# Tuning a minibinder against a ferritin-like diiron protein

The target is a bacterial protein with a ferritin-like diiron domain. Its site combines helical surfaces, carrying both hydrophobic and charged side chains, with a loop near the N-terminus and the end of the chain.

Target sequence: MNTPNDQAEQHIGETKGLPNHAHDLVHDLGSRLDALWRYDQYIANADQAGVPDSKQFWQELKTQETKNIDRLKELIRQRVKDGSF

The 94-residue starting binder: GEYRIRYDMDDGSLAYVQDLDDDDDEDDLDFTVNFVLDDVEYTADYDISDNSVTVNGVTYPFSRNRDIIAFQFELDGQPFLGIKYRNKFIILKL

Computed backbone of the complex, before any changes:
């Protein structure tokens, strides 16, 4: 009687649904990786245009997103390790 | 849109691959992702009706929520999480 709601919904075919908390972690990781990939292009475009304040903004975002992604990777590893993924 | 296949592997890092596809959304059809780990080529063959993914001859169940499909697999005793996110395939070394 302590079955998570999303787990109970995925009974067909013996597959289990990905719980919402785990979905949120991996969905956000995907979104941030997509953005991180584009920041290199944004930095190069700003550099080519000679607009160093825009270039610096993208560099700062790239640095912060790298940290965010590292944290997300560890949260996901922990959820797999503790069985809640 | 075209995306590059990117592999960035070391201990604890992500490797991710984007499928360079026509952007055709065949939502409930089987598909295959090609990826490389440690200079070895693999496929992840998704069987959507079976909710499974086959890698290197071994079949694993996948879990799905909305636009995320995730499965845990092993290569040479090393566990990985494979994630299908839209037109991207992401690998996390566990």
């Amino acid at each position: 009687m302590n079955t998570p709601n999303d787990q109970a919904e995925q009974h067909i075919g013996e597959t289990k649904g990905l719980p919402n908390h785990a979905h949120d972690l991996v969905h956000d990781l995907g979104s941030r990786l997509d953005a991180l990939w584009r920041y290199d292009q944004y930095i190069a475009n700003a550099d080519q245009a000679g607009v160093p304040d825009s270039k610096q903004f993208w560099q700062e975002l790239k640095t912060q997103e790298t940290k965010n992604i590292d944290r997300l990777k560890e949260l996901i590893r922990q959820r797999v390790k503790d069985g809640s993924f | 849109g075209e995306y590059r296949i990117r592999y960035d592997m070391d201990d604890g890092s992500l490797a991710y691959v984007q499928d360079l596809d026509d952007d055709d959304d065949e939502d409930d059809l089987d598909f295959t992702v090609n990826f490389v780990l440690d200079d070895v080529e693999y496929t992840a063959d998704y069987d959507i009706s079976d909710n499974s993914v086959t890698v290197n001859g071994v079949t694993y169940p996948f879990s799905r929520n909305r636009d995320i499909i995730a499965f845990q697999f092993e290569l040479d005793g090393q566990p990985f999480l494979g994630i299908k996110y839209r037109n991207k395939f992401i690998i996390l070394k566990l």

All structures and outcomes here are computed rather than measured, so they may be mistaken.

At the start, binder residues 63–66 lie along target K16 to D24, while binder I68, I83, I90 and L92 rest on the helices. Each design modifies the best one so far, called the reference, and is compared with it.

## 1. R66Q and A70E

The short version for R66Q with A70E: far worse predicted binding. Binder R66 hydrogen-bonds to target N20 and H23 and pairs with D24, whereas glutamine only grazes H23. Binder E70 presses a carboxylate against the target's hydrophobic L18 and F85. Either change could be costly.

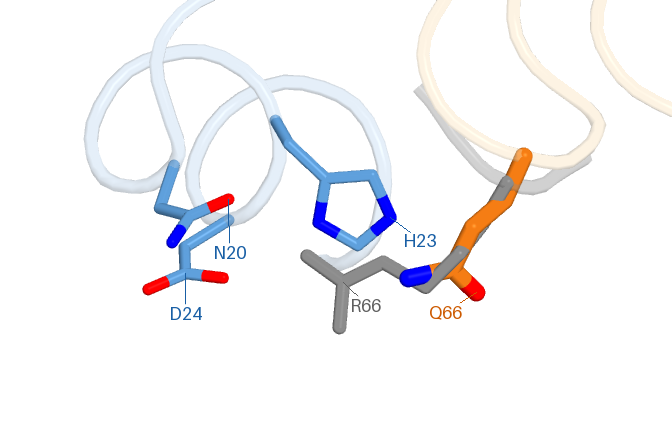
R66Q beside target N20, H23 and D24, with the old side chain gray, the new one orange and target residues blue. Dashes in these pictures mark polar contacts in a single prediction; the text follows the consensus of the predictions, so the two can differ.

## 2. I68F and K88M

The I68F, K88M variant underperforms the reference in modelled binding. The phenylalanine reaches target A22 but leaves H27, and the methionine gives up a salt bridge to target D34. The binder shifts, perhaps to accommodate the ring.

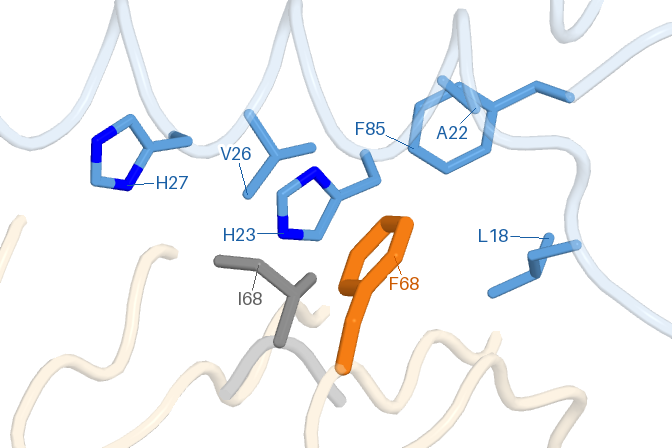
I68F among target L18, A22, H23, V26 and H27.

## 3. R66H, D67H and L81F

The R66H, D67H, L81F variant is expected to bind more weakly than the reference. Neither histidine holds a steady contact, so the arginine's polar network disappears, and the binder moves. Binder F81 adds packing against target I76 and V80, apparently too little to compensate.

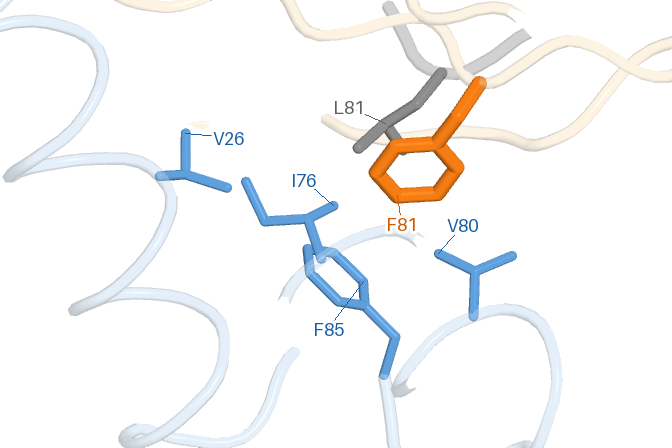
L81F with target V26, I76, V80 and F85.

## 4. D8L and Y85D

With D8L and Y85D introduced, predicted affinity rises, and this design becomes the reference. Binder Y85 lies across target H27, G30 and S31; the shorter aspartate hydrogen-bonds to H27 instead. Binder D11 gains a salt bridge to target R77, while binder R66 loses its bridge to target D24. Binder position 8 makes no steady contact either way, though it could act through its loop.

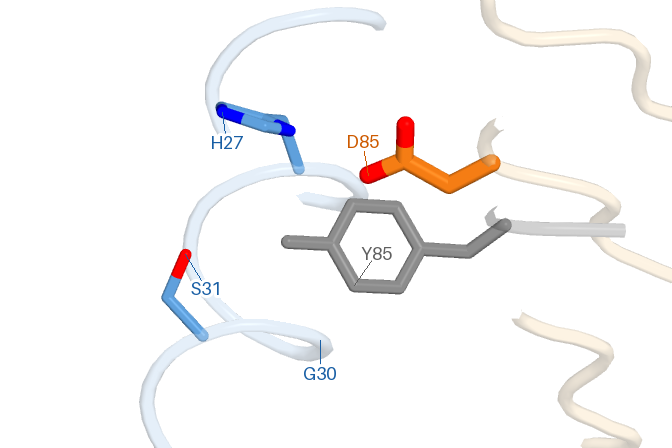
Y85D next to target H27, G30 and S31.

## 5. Q72Y, D85S and K93Y

Once Q72Y, D85S and K93Y are introduced, the modelled binding weakens. Binder Y72 reaches target I12, but the serine drops the hydrogen bond to target H27, and binder position 93 loses its backbone bond to target R77. The binder also repositions, and its D11 salt bridges to target K73 and R77 break.

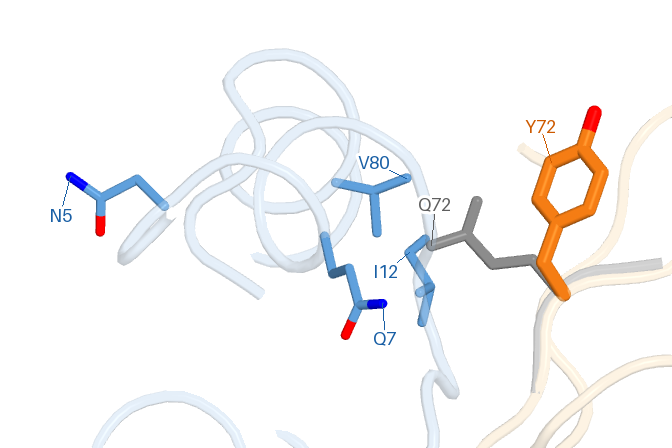
Q72Y with target N5, Q7, I12 and V80.

## 6. Y7P, M9Y and D30E

For Y7P, M9Y and D30E, the prediction is essentially unchanged binding, so the reference stays. Proline removes the tyrosine's packing on target L33 and W37, and none of the new residues makes steady contact. Binder R4 and Y16 pick up target W37 and L33 respectively, which may offset the loss.

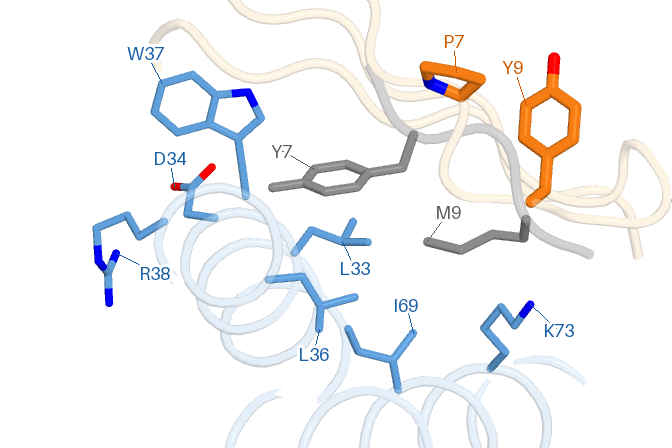
Y7P and M9Y near target L33, W37, I69 and K73.

## 7. N65A, D85E and K88E

The N65A, D85E, K88E variant falls far short of the reference in computed binding. Alanine cannot make the asparagine's hydrogen bonds to target N20 and the L18 backbone. Binder E88 puts a negative charge beside target D34, probably turning attraction into repulsion. Binder E85 still bonds to target H27 in the shifted complex, so the other two changes look more suspect.

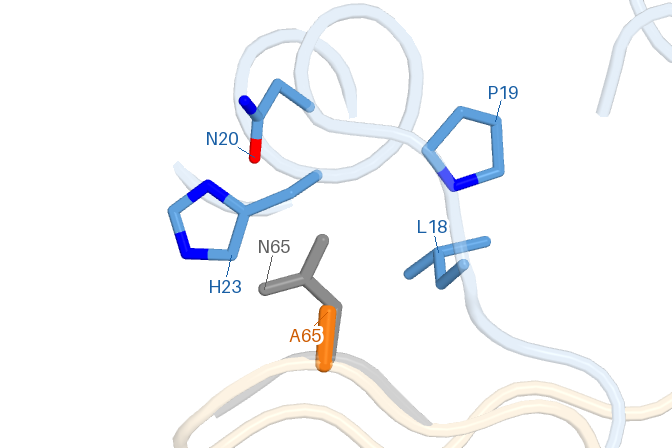
N65A against target L18, P19, N20 and H23.

## 8. S13K, A70G and D85E

The S13K, A70G, D85E variant is predicted to show weaker binding than the reference. Lysine loses the serine's hydrogen bond to target K73 and brings positive charge to a loop facing basic residues. Glycine removes the methyl group that touches target F85. The glutamate keeps its bond to target H27, although the binder moves.

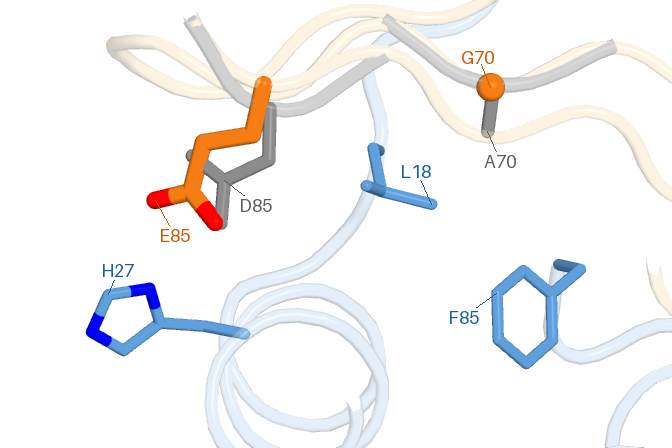
D85E and A70G with target L18, H27 and F85.

## 9. L92R and K93I

With L92R and K93I, predicted affinity falls sharply. In the reference, binder L92 nestles against target K73, I76 and R77, and the binder's K93 backbone bonds to R77. The variant cannot be placed reliably, so its contacts are unknown. An arginine facing a hydrophobic residue and two basic ones is a plausible culprit.

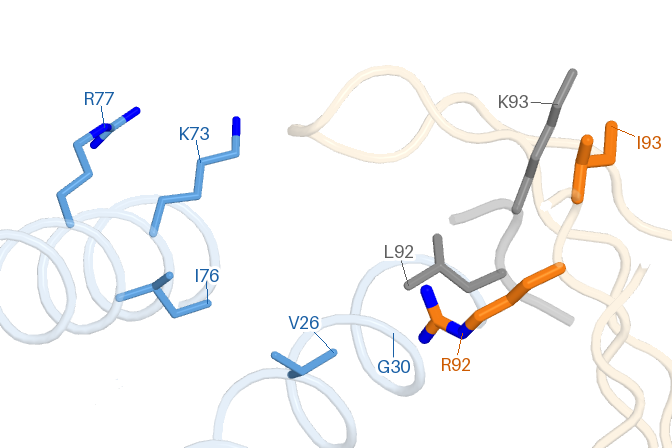
L92R and K93I with target K73, I76 and R77.

## 10. D11E and Q72F

Once D11E and Q72F are introduced, the binder is modelled as neither tighter nor weaker, and neither change is kept. The glutamate loses the salt bridges to target K73 and R77, while the phenylalanine settles against target V80 and F85. The effects may cancel, or both may be small.

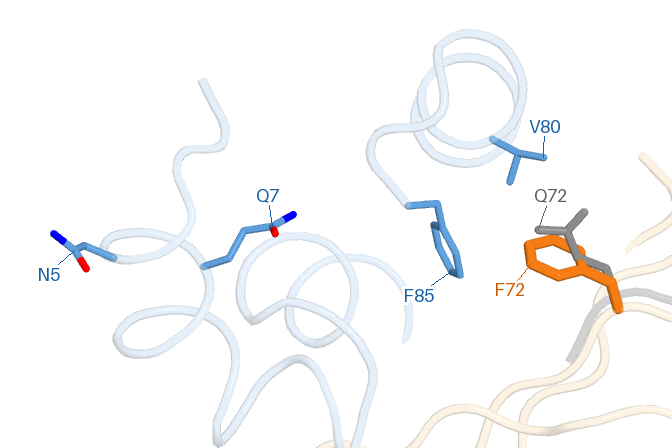
Q72F near target N5, Q7, V80 and F85.

## 11. I5T, Y7V and Q18R

In short, I5T, Y7V and Q18R leave predicted binding about the same, and the reference stands. The smaller residues at binder positions 5 and 7 release target W37, and position 7 also leaves target L33. Binder position 18 has no lasting contact before or after. As in design 6, this loop's packing seems dispensable.

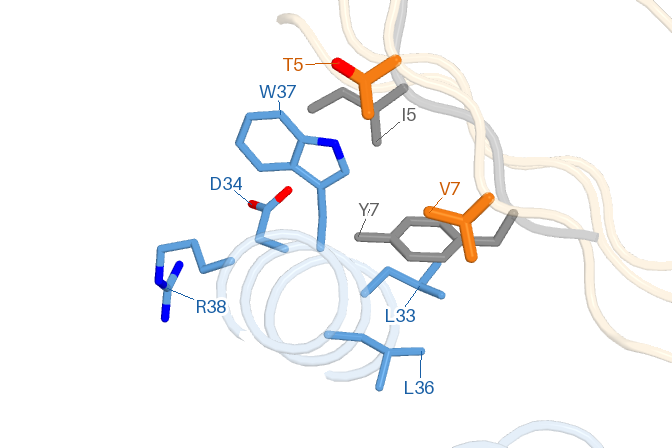
Y7V and I5T beside target L33, D34 and W37.

## 12. I5A, D85P and L92F

The I5A, D85P, L92F variant greatly underperforms the reference in predicted binding. Alanine lets go of target W37, and phenylalanine trades target R77 for L29. Proline touches target V26 and G30 but loses the H27 hydrogen bond. Lacking a backbone NH, it may also disturb its own strand.

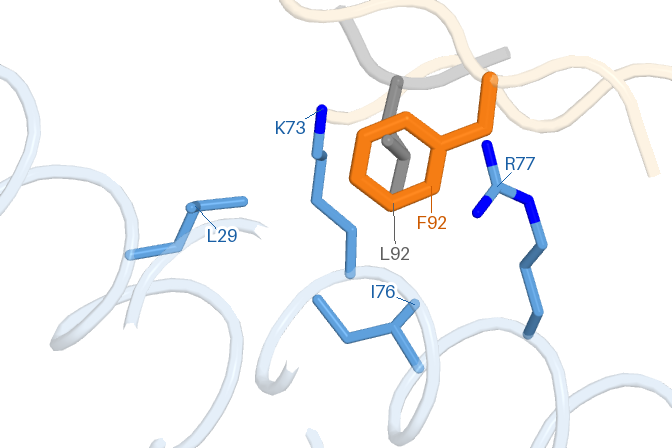
L92F among target L29, K73, I76 and R77.

## 13. S13P and I83S

The S13P, I83S variant is expected to bind less well than the reference. Proline removes the hydrogen bond to target K73, which also loses its bridge to binder D11. At binder position 83, serine scarcely reaches target V26, where isoleucine supplies hydrophobic packing.

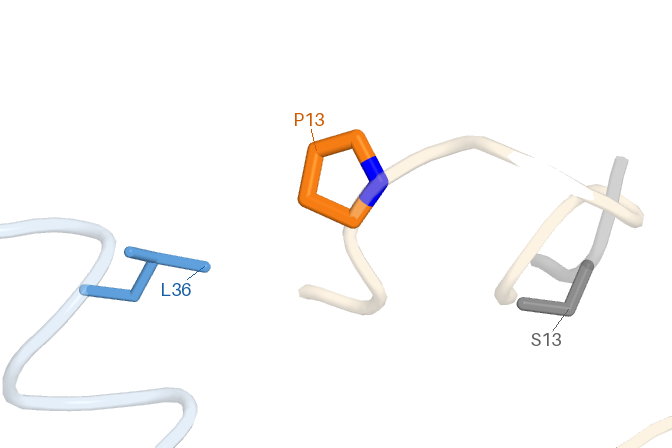
S13P with target L36, the old binder laid onto the new pose.

## 14. S13D, D21E and I68V

With S13D, D21E and I68V, computed affinity rises, making this the new reference. Binder D13 replaces a hydrogen bond to target K73 with salt bridges to both K73 and R77, taking over R77 from binder D11. Valine keeps target H23 and exchanges V26 and H27 for L18, while binder Y16 engages target L33 and D34. Binder E21 makes no steady contact. Charge pairing is an attractive explanation, but no design isolates it.

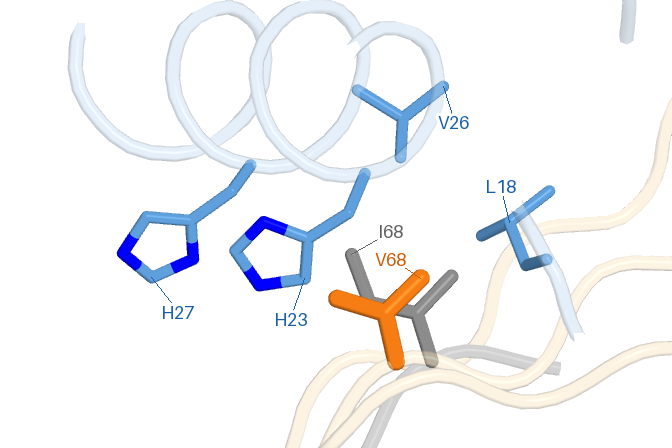
I68V with target L18, H23, V26 and H27.

## 15. L92F and K93N

Once L92F and K93N are introduced, the design becomes a weaker binder in the prediction. Phenylalanine retains target K73 and I76 and adds R77, and asparagine preserves the backbone bond to R77. These contacts do not explain the decline.

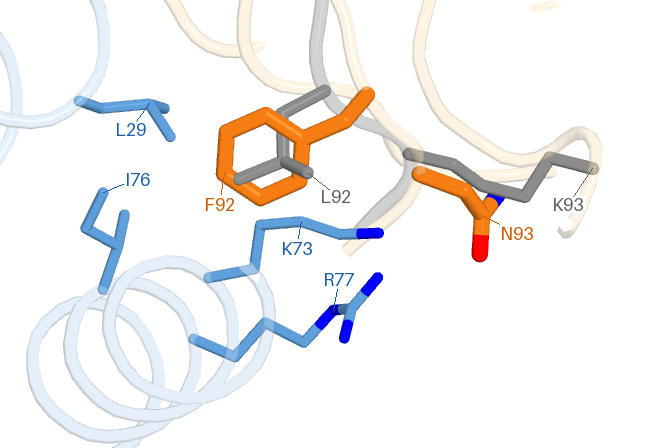
L92F and K93N beside target L29, K73, I76 and R77.

## 16. F62Y, N65M and A70S

The verdict on F62Y, N65M and A70S: worse predicted binding. Either ring at binder position 62 only brushes target T15 and K16. Methionine maintains packing but loses the hydrogen bonds to target L18 and N20, and binder R66 also loses its bond to N20. Serine loosens the alanine's contact with target L18 and F85, a patch that probably prefers a nonpolar partner.

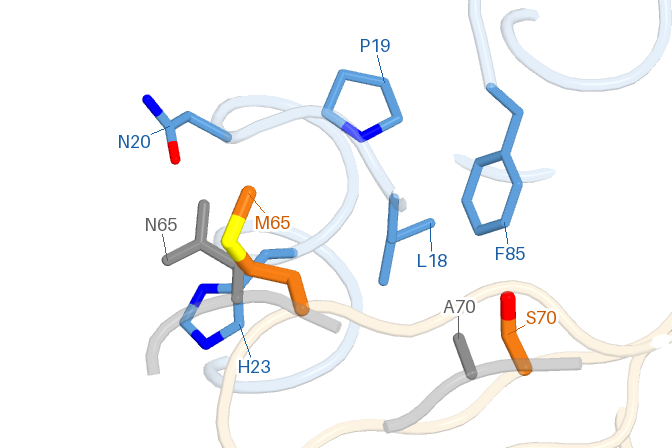
N65M and A70S with target L18, N20, H23 and F85.

## What the target wants

The best design is design 14, carrying D8L, S13D, D21E, I68V and Y85D. Its predicted binding is far better than the starting binder's, and its interface is modelled with confidence.

Final sequence: GEYRIRYLMDDGDLAYVQDLEDDDDEDDLDFTVNFVLDDVEYTADYDISDNSVTVNGVTYPFSRNRDVIAFQFELDGQPFLGIKDRNKFIILKL

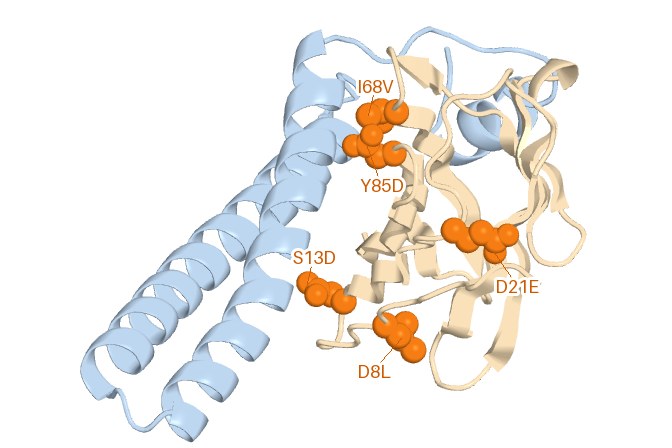
The final complex, with the target pale blue, the binder pale orange and side chains that differ from the start as orange spheres.

Because the changes come in groups, preferences at single positions are inferences. The predictions favor aspartate at binder position 13, facing target K73 and R77, aspartate at 85 for target H27, and lysine at 88 opposite target D34. They also favor keeping binder N65 and R66, which hydrogen-bond around target L18, N20 and H23.

Between these polar anchors, they favor modest aliphatic side chains on the binder: valine at 68, alanine at 70, isoleucine at 83 and leucine at 92. Binder positions 5 and 7 appear tolerant. The designs predicted to fare worse suggest avoiding phenylalanine at binder positions 68 or 92, charge at 70 or 92, an acid at 88, proline at 13 or 85, and the exchange of hydrogen bonds at 65 and 66 for extra packing.